# Residue replacements in a nanobody designed against mL53

The target is large ribosomal subunit protein mL53, from Theria.

Target sequence: MAAALARLGLRPVKLVRVQFCPFEKNVESTRTFLQTVSSEKVRATNLNCSVIADVRHDGSEPCVDVLFGDGYRLIMRGAHLTTQEMLSALASHIRDRNAAAASAPGADKVAPGTSTRR

Starting nanobody, numbered sequentially along the chain: ELQLVESGGGLVQAGGSLTVSCAASGRLSSAHAVAWSRQAPGKERELVAGIDSGGSTYYADTVKGRFTISRDNAKNTLYLQMNSLKPEDTAMYYCAAFHLRYGGELRVELYWGQGTQVTVSG

The predicted pose of the binder on its target:
């Protein structure tokens, strides 16, 4: 799971906030999601992407909140989602943004991993 | 790697009081959060009370006002003071500790104790 996400990269992702109460039920998929997106290989794909572990002790339901660079937010309520389902949703939104950037009229066709100096 | 050992359980009359303790083999102060959960026969485990590294506490509605969670970091011990006990409080009480470790990558570690039985009669 981490290797596939690292190959895709987090370039369009600005922030990943993972909220869970570790003492509650139905949080293992959200914990595993956090470990996957926090891995060194995945983090290296975007050093400007913040990954925040919002650990609660109040029985709060698990929630993953992803902010993209274009302002879109993906919110996943992990109590009934598998890690693979959440990673697949994240990957889908990353691919959509990569495709949109590549096909936009007048877009700079910069390959993934090429920095754009301003 | 962290061991948690509960003690202090026993039989108590309804309306009575009991304190359960959880001794940790390592530094409890390094835990991001620690908690008491309980499991009654035939029921799922439920969170009873929690406390984070900054001292912020949480209580389930079913115990609020009757139970107090506290910790002594010098003794590596977590406590649950239980007052005004009811037969519905009968359960195995488990201590838990959660750690976030930052060392190149984020690691999440959850530890549970073996439990101590609390039985409320009457």
């Amino acid at each position: 799971m981490a290797a596939a996400l690292a190959r895709l990269g987090l370039r369009p992702v600005k922030l990943v906030r993972v909220q869970f109460c570790p003492f509650e039920k139905n949080v293992e998929s959200t914990r595993t999601f956090l470990q996957t997106v926090s891995s060194e290989k995945v983090r290296a794909t975007n050093l400007n992407c913040s990954v925040i572990a919002d650990v609660r002790h109040d029985g709060s339901e698990p929630c993953v909140d992803v902010l993209f660079g274009d302002g879109y937010r993906l919110i996943m309520r992990g109590a009934h989602l598998t890690t693979q389902e959440m990673l697949s949703a994240l990957a889908s939104h990353i691919r959509d943004r990569n495709a949109a950037a590549a096909s936009a009229p007048g877009a700079d066709k910069v390959a993934p991993g090429t920095s754009t100096r301003r | 790697e962290l061991q948690l050992v509960e003690s202090g359980g026993g039989l108590v009359q309804a309306g009575g009081s009991l304190t359960v303790s959880c001794a940790a083999s390592g530094r409890l102060s390094s835990a991001h959060a620690v908690a008491w959960s309980r499991q009654a026969p035939g029921k799922e485990r439920e969170l009873v009370a929690g406390i984070d590294s900054g001292g912020s506490t949480y209580y389930a509605d079913t115990v609020k006002g009757r139970f107090t969670i506290s910790r002594d970091n010098a003794k590596n011990t977590l406590y649950l003071q239980m007052n005004s006990l009811k037969p519905e409080d009968t359960a195995m009480y488990y201590c838990a500790a959660f750690h976030l470790r930052y060392g190149g990558e984020l690691r999440v570690e959850l530890y549970w104790g073996q439990g101590t039985q609390v039985t409320v009669s009457g």

All structures and binding outcomes described here are computed predictions, not measurements.

## 1. Mutant I51Y/G104R

Relative to the starting template, I51Y with G104R is predicted to be neutral for binding. In CDR3, R104 forms a salt bridge with target E40, which glycine only grazes. In CDR2, Y51 finds no lasting partner, and S56 loses its backbone hydrogen bond to target H57. Gains and losses may cancel, and neither replacement is kept.

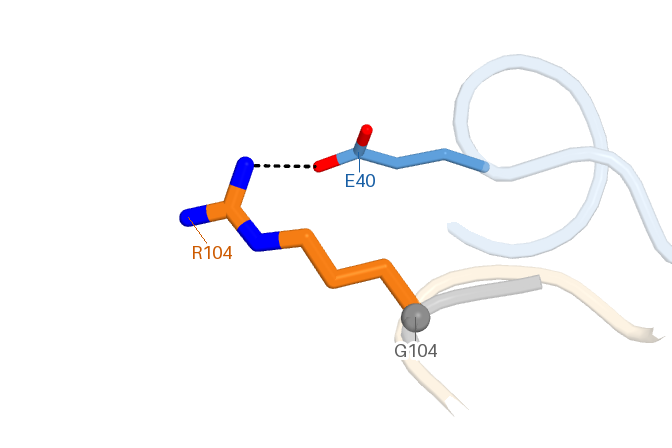
G104R beside target E40, with the old side chain in gray, the new one in orange and the target in blue. Dashes in these pictures mark polar contacts in a single prediction; the discussion ignores those that don't recur across predictions.

## 2. Mutant G50K

G50K seems to diminish predicted affinity. Glycine at this CDR2 position scarcely reaches target H57, whereas lysine lies against it and hydrogen-bonds to its side chain and backbone. However, binder S56 loses its bond to that histidine, and binder Y58 leaves target D58. The long side chain may displace its neighbors, and the template keeps glycine.

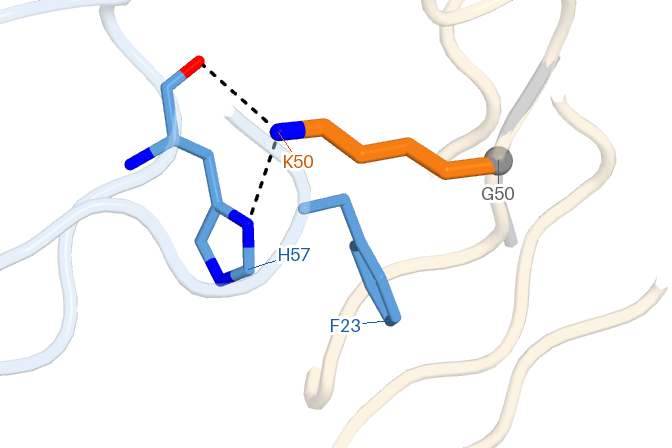
G50K with target F23 and H57, the old binder superimposed on the new pose.

## 3. Mutant Y58T

Once Y58T is made, the modelled interaction with the target is strengthened. This CDR2 tyrosine rests against target H57 and D58. Threonine retains both contacts and adds hydrogen bonds to the histidine's side chain and backbone. Binder A33 now meets the same histidine, and binder D52 hydrogen-bonds to it, suggesting that a compact hydroxyl-bearing residue allows a closer fit. This mutant becomes the template.

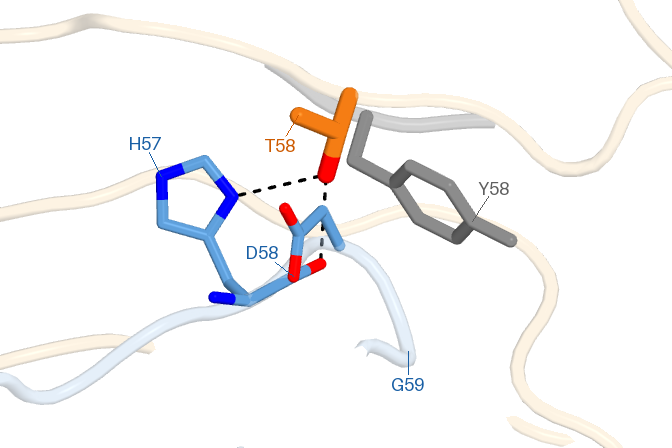
Y58T with target H57, D58 and G59.

## 4. Mutant A33S

With A33S present, the binder's hold on the target is expected to loosen. The CDR1 alanine touches target F23 and H57, but serine keeps only F23, and binder D52 and S56 lose their hydrogen bonds to the histidine. A hydroxyl may be poorly accommodated beside these two rings. Alanine is retained.

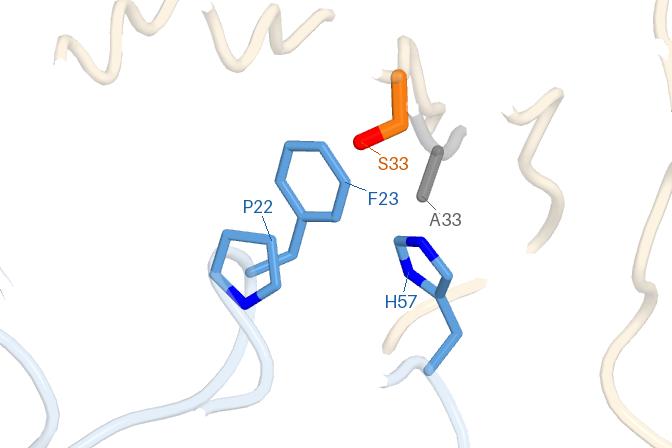
A33S with target P22, F23 and H57.

## 5. Mutant G50Q/L110F

According to the model, G50Q with L110F likely diminishes binding greatly. In CDR3, F110 contacts target F23 as leucine does. Unlike glycine, binder Q50 presses against target F23 and hydrogen-bonds to target H57, while binder D52 and S56 lose their bonds to that histidine. The resemblance to G50K suggests crowding at position 50, although F110 may contribute. Both replacements are dropped.

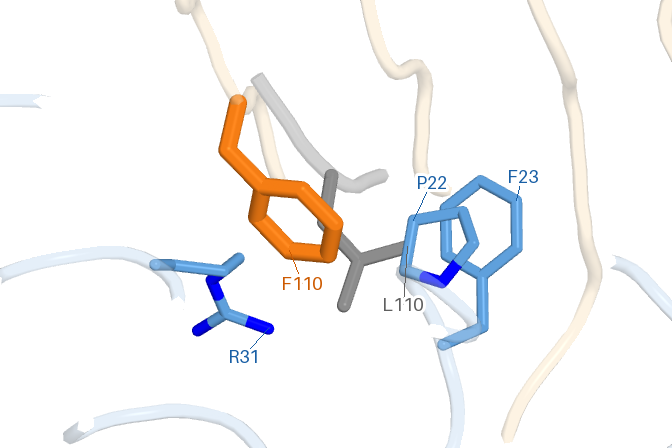
L110F with target P22, F23 and R31.

## 6. Mutant L106T

Introducing L106T leaves predicted affinity essentially unchanged. The CDR3 leucine lies against L34 and S38 on a target helix, while threonine instead forms hydrogen bonds with target Q35 and S38. Polar contacts appear to compensate for the lost packing, and the template keeps leucine.

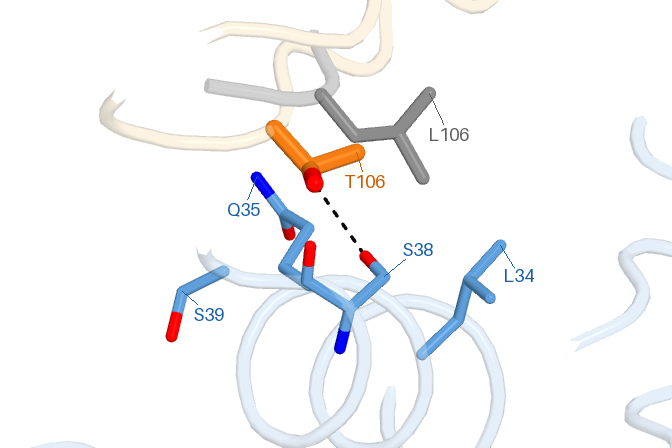
L106T with target L34, Q35, S38 and S39.

## 7. Mutant D52T

Relative to the template, D52T is predicted to be highly detrimental to binding. The CDR2 aspartate touches and hydrogen-bonds to target H57, but with threonine the binder cannot be placed reliably. A neutral, branched side chain may be a poor substitute for the carboxylate, and the replacement is discarded.

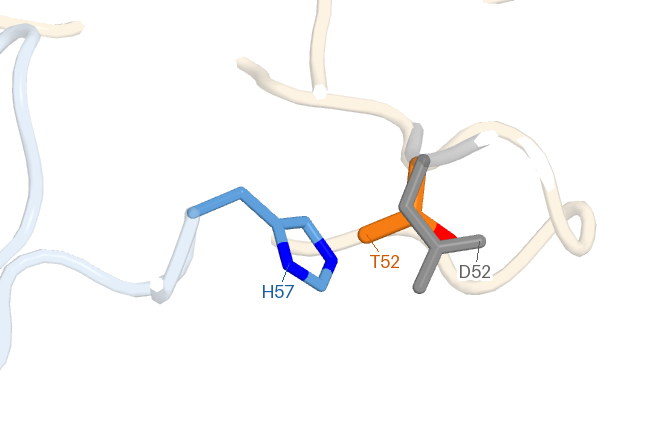
D52T with target H57.

## 8. Mutant A33G

A33G appears to lower the computed affinity. Without its methyl group, binder position 33 only brushes target F23 and H57, and binder D52 and T58 lose their hydrogen bonds to the histidine. Together with A33S, this suggests that a small nonpolar group supports the nearby polar contacts. Alanine stays.

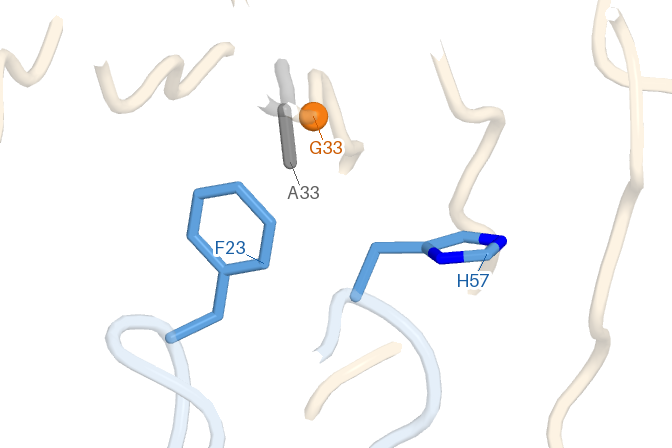
A33G with target F23 and H57.

## 9. Mutant A35M

Once A35M is made, the predicted interaction is severely undermined. This CDR1 alanine sits against target F23, whereas the mutant yields no dependable complex. Methionine is probably too large for the space beside the ring and is not carried forward.

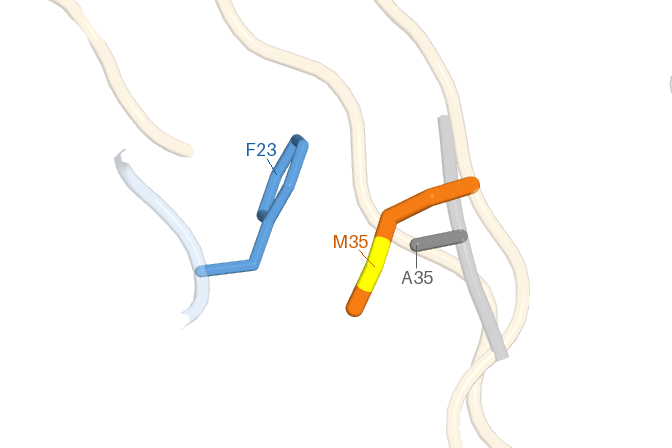
A35M with target F23.

## 10. Mutant D52Q

With D52Q in place, the binder's hold is expected to loosen sharply. The mutant's placement is too uncertain to show what replaces the aspartate's bond to target H57. Glutamine and threonine can both form hydrogen bonds, so their shared outcome suggests that aspartate's charge or geometry matters. The template is unchanged.

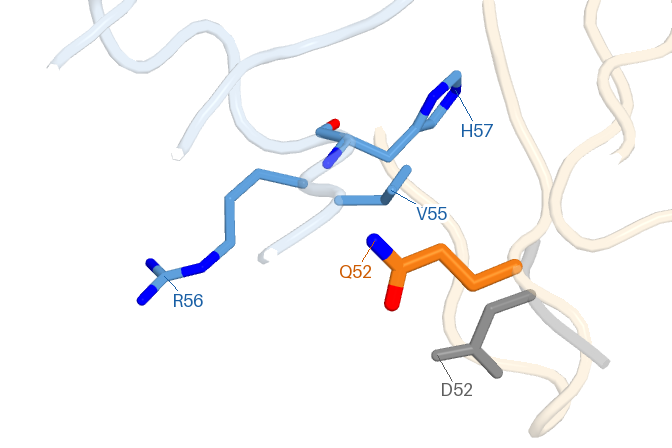
D52Q with target V55, R56 and H57.

## 11. Mutant S56K/T58I

The model indicates that S56K with T58I likely weakens binding substantially. In CDR2, K56 loses the backbone hydrogen bond that serine makes to target H57. Binder I58 still touches the histidine but lacks threonine's hydroxyl and its bonds, and no longer meets target D58. Either replacement could account for the decline, and neither is kept.

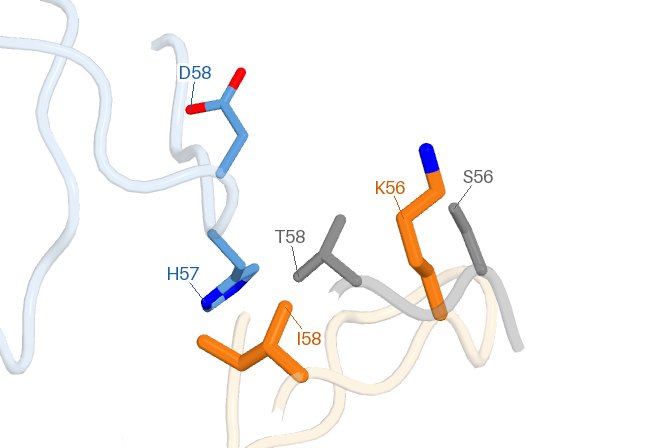
T58I and S56K with target H57 and D58.

## 12. Mutant T57N

Introducing T57N greatly decreases predicted affinity. Both residues at this CDR2 position have only marginal contact with target H57, so direct contacts do not explain the result. Binder A33, D52 and T58 each lose an interaction with that histidine, suggesting that T57 helps shape the loop. Threonine is retained.

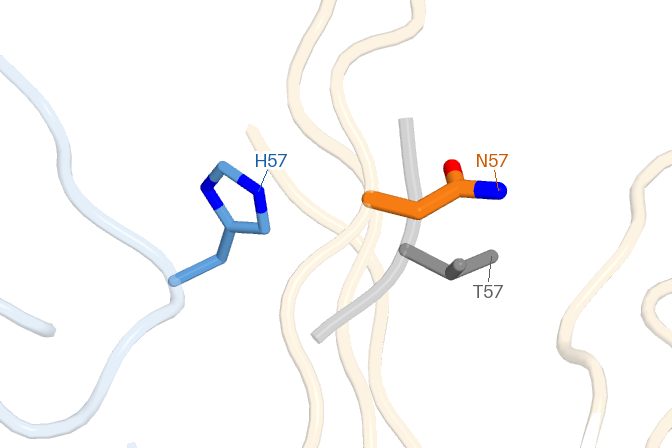
T57N with target H57.

## 13. Mutant A33F/A35K

Compared with the template, A33F with A35K is predicted to be very harmful to binding. Both CDR1 alanines lie against target F23, and enlarging them leaves no reliable binding geometry. Crowding or burial of the lysine's charge is plausible, but the two effects cannot be separated. Both alanines remain.

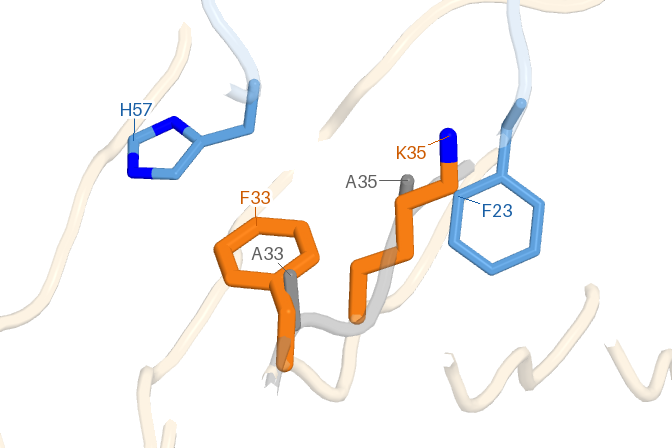
A33F and A35K with target F23 and H57.

## 14. Mutant G104R

G104R alone seems to enhance predicted affinity. Where glycine hardly reaches target E40, the CDR3 arginine forms a salt bridge with it, and its backbone hydrogen-bonds to target R43. Charge pairing probably explains the gain. The neutral result in mutant 1 may reflect the accompanying I51Y or the absence of Y58T. G104R joins the template.

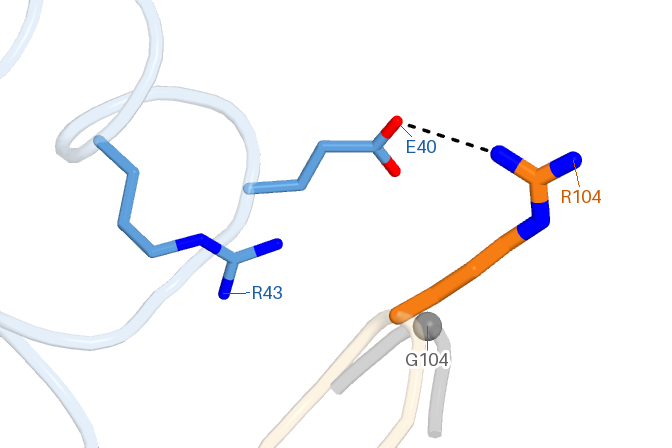
G104R with target E40 and R43.

## 15. Mutant H32V/V108T

Provided H32V and V108T are present, the binder's hold is expected to tighten. In CDR1, V32 makes nonpolar contact with target V55, which histidine only skims in the template. In CDR3, V108 rests against target R31 and Q35, whereas the similarly shaped threonine hydrogen-bonds to both through its side chain and backbone. Each replacement suits its surroundings, but neither can be credited alone. Both enter the template.

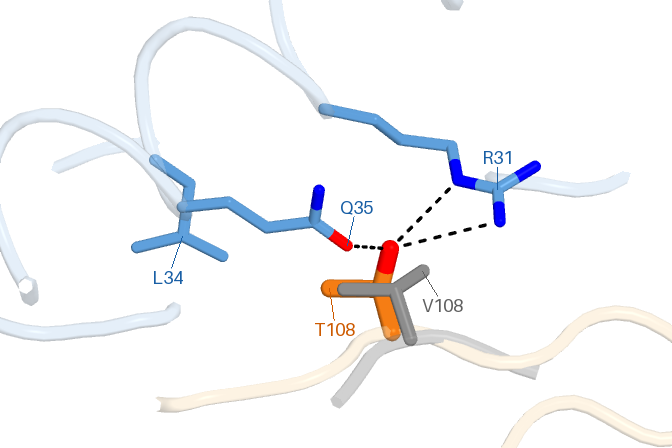
V108T with target R31, L34 and Q35.

## 16. Mutant S56N

From what the model says, S56N likely has little effect on binding. Both residues at this CDR2 position bond to target H57 through the binder's backbone, which may explain why either small polar side chain serves. The template keeps serine.

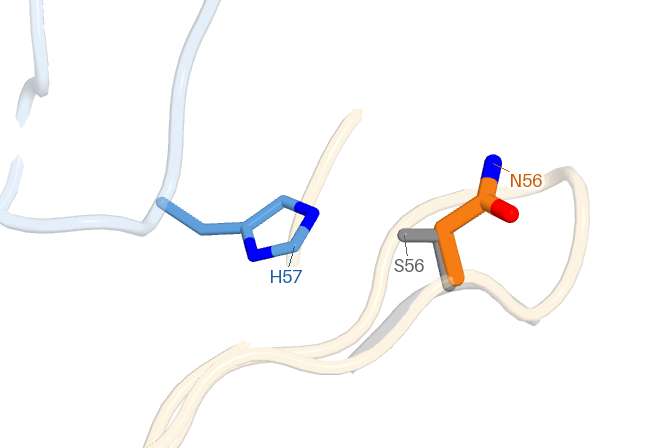
S56N with target H57.

## 17. Mutant E105R

Introducing E105R leaves computed affinity about the same. The CDR3 glutamate touches target S39 and bonds to the backbone of target E40, but lies near that residue's negative charge. Arginine makes no persistent contact, so relief from repulsion may offset the lost interactions. Glutamate is retained.

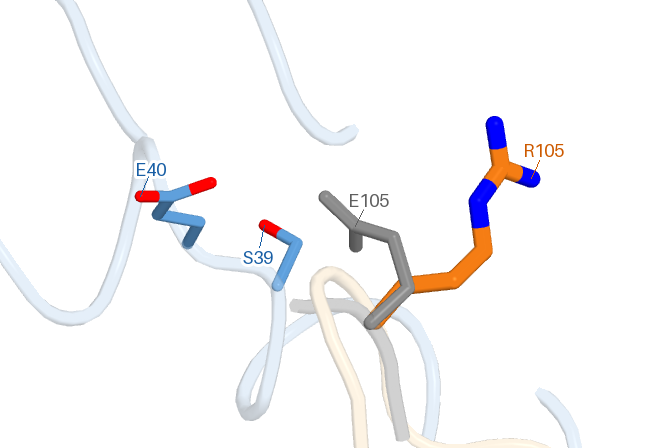
E105R with target S39 and E40.

## 18. Mutant E109D

Relative to the template, E109D is predicted to be neutral for binding. Either acidic residue at this CDR3 position only grazes target R31, so shortening the side chain presumably matters little. The replacement is not adopted.

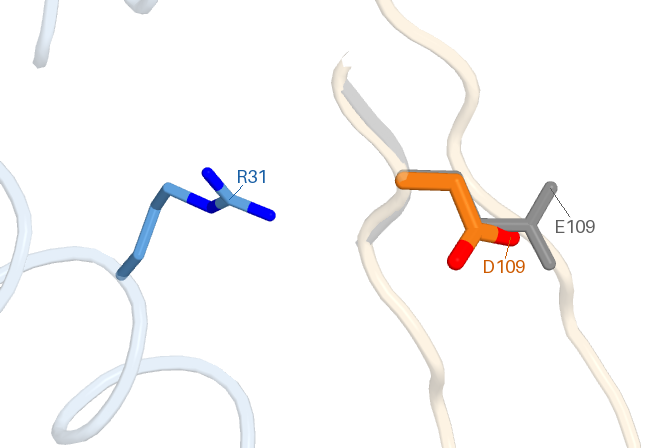
E109D with target R31.

## Final design and target preferences

The best design carries H32V, Y58T, G104R and V108T. It is predicted to bind far better than the starting nanobody, and its interface is modelled with confidence.

Final sequence: ELQLVESGGGLVQAGGSLTVSCAASGRLSSAVAVAWSRQAPGKERELVAGIDSGGSTTYADTVKGRFTISRDNAKNTLYLQMNSLKPEDTAMYYCAAFHLRYGRELRTELYWGQGTQVTVSG

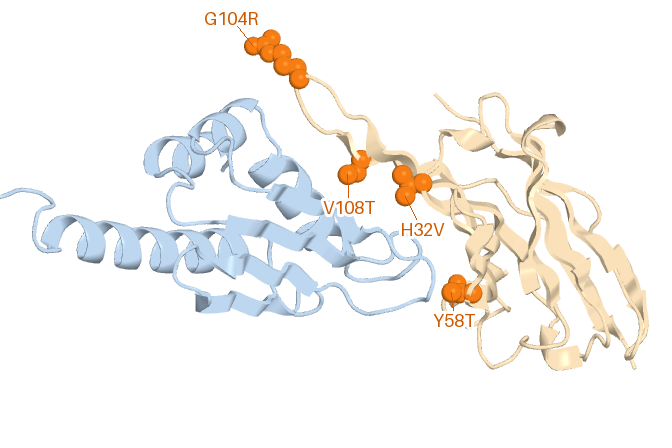
The final complex, with the target in pale blue, the binder in pale orange and side chains that differ from the start as orange spheres.

The predictions favor a close nonpolar fit around target F23, provided by binder A33, A35, L47, A96, F98, L110 and W112. At target H57, they favor hydrogen bonds from an aspartate at binder position 52, a threonine at 58 and the backbone of a serine or asparagine at 56, with threonine retained at 57.

Elsewhere, the favored design pairs binder R104 with target E40 and binder E44 with target K25. It also combines a nonpolar V32 against target V55 with a hydrogen-bonding T108 against target R31 and Q35, two replacements assessed only together. Binder positions 105, 106 and 109 tolerate the alternatives tried.

The predictions disfavor long side chains at binder positions 35 and 50, departures from alanine at 33 or aspartate at 52, and replacements that gain a contact of their own at the expense of the hydrogen-bond network around target H57.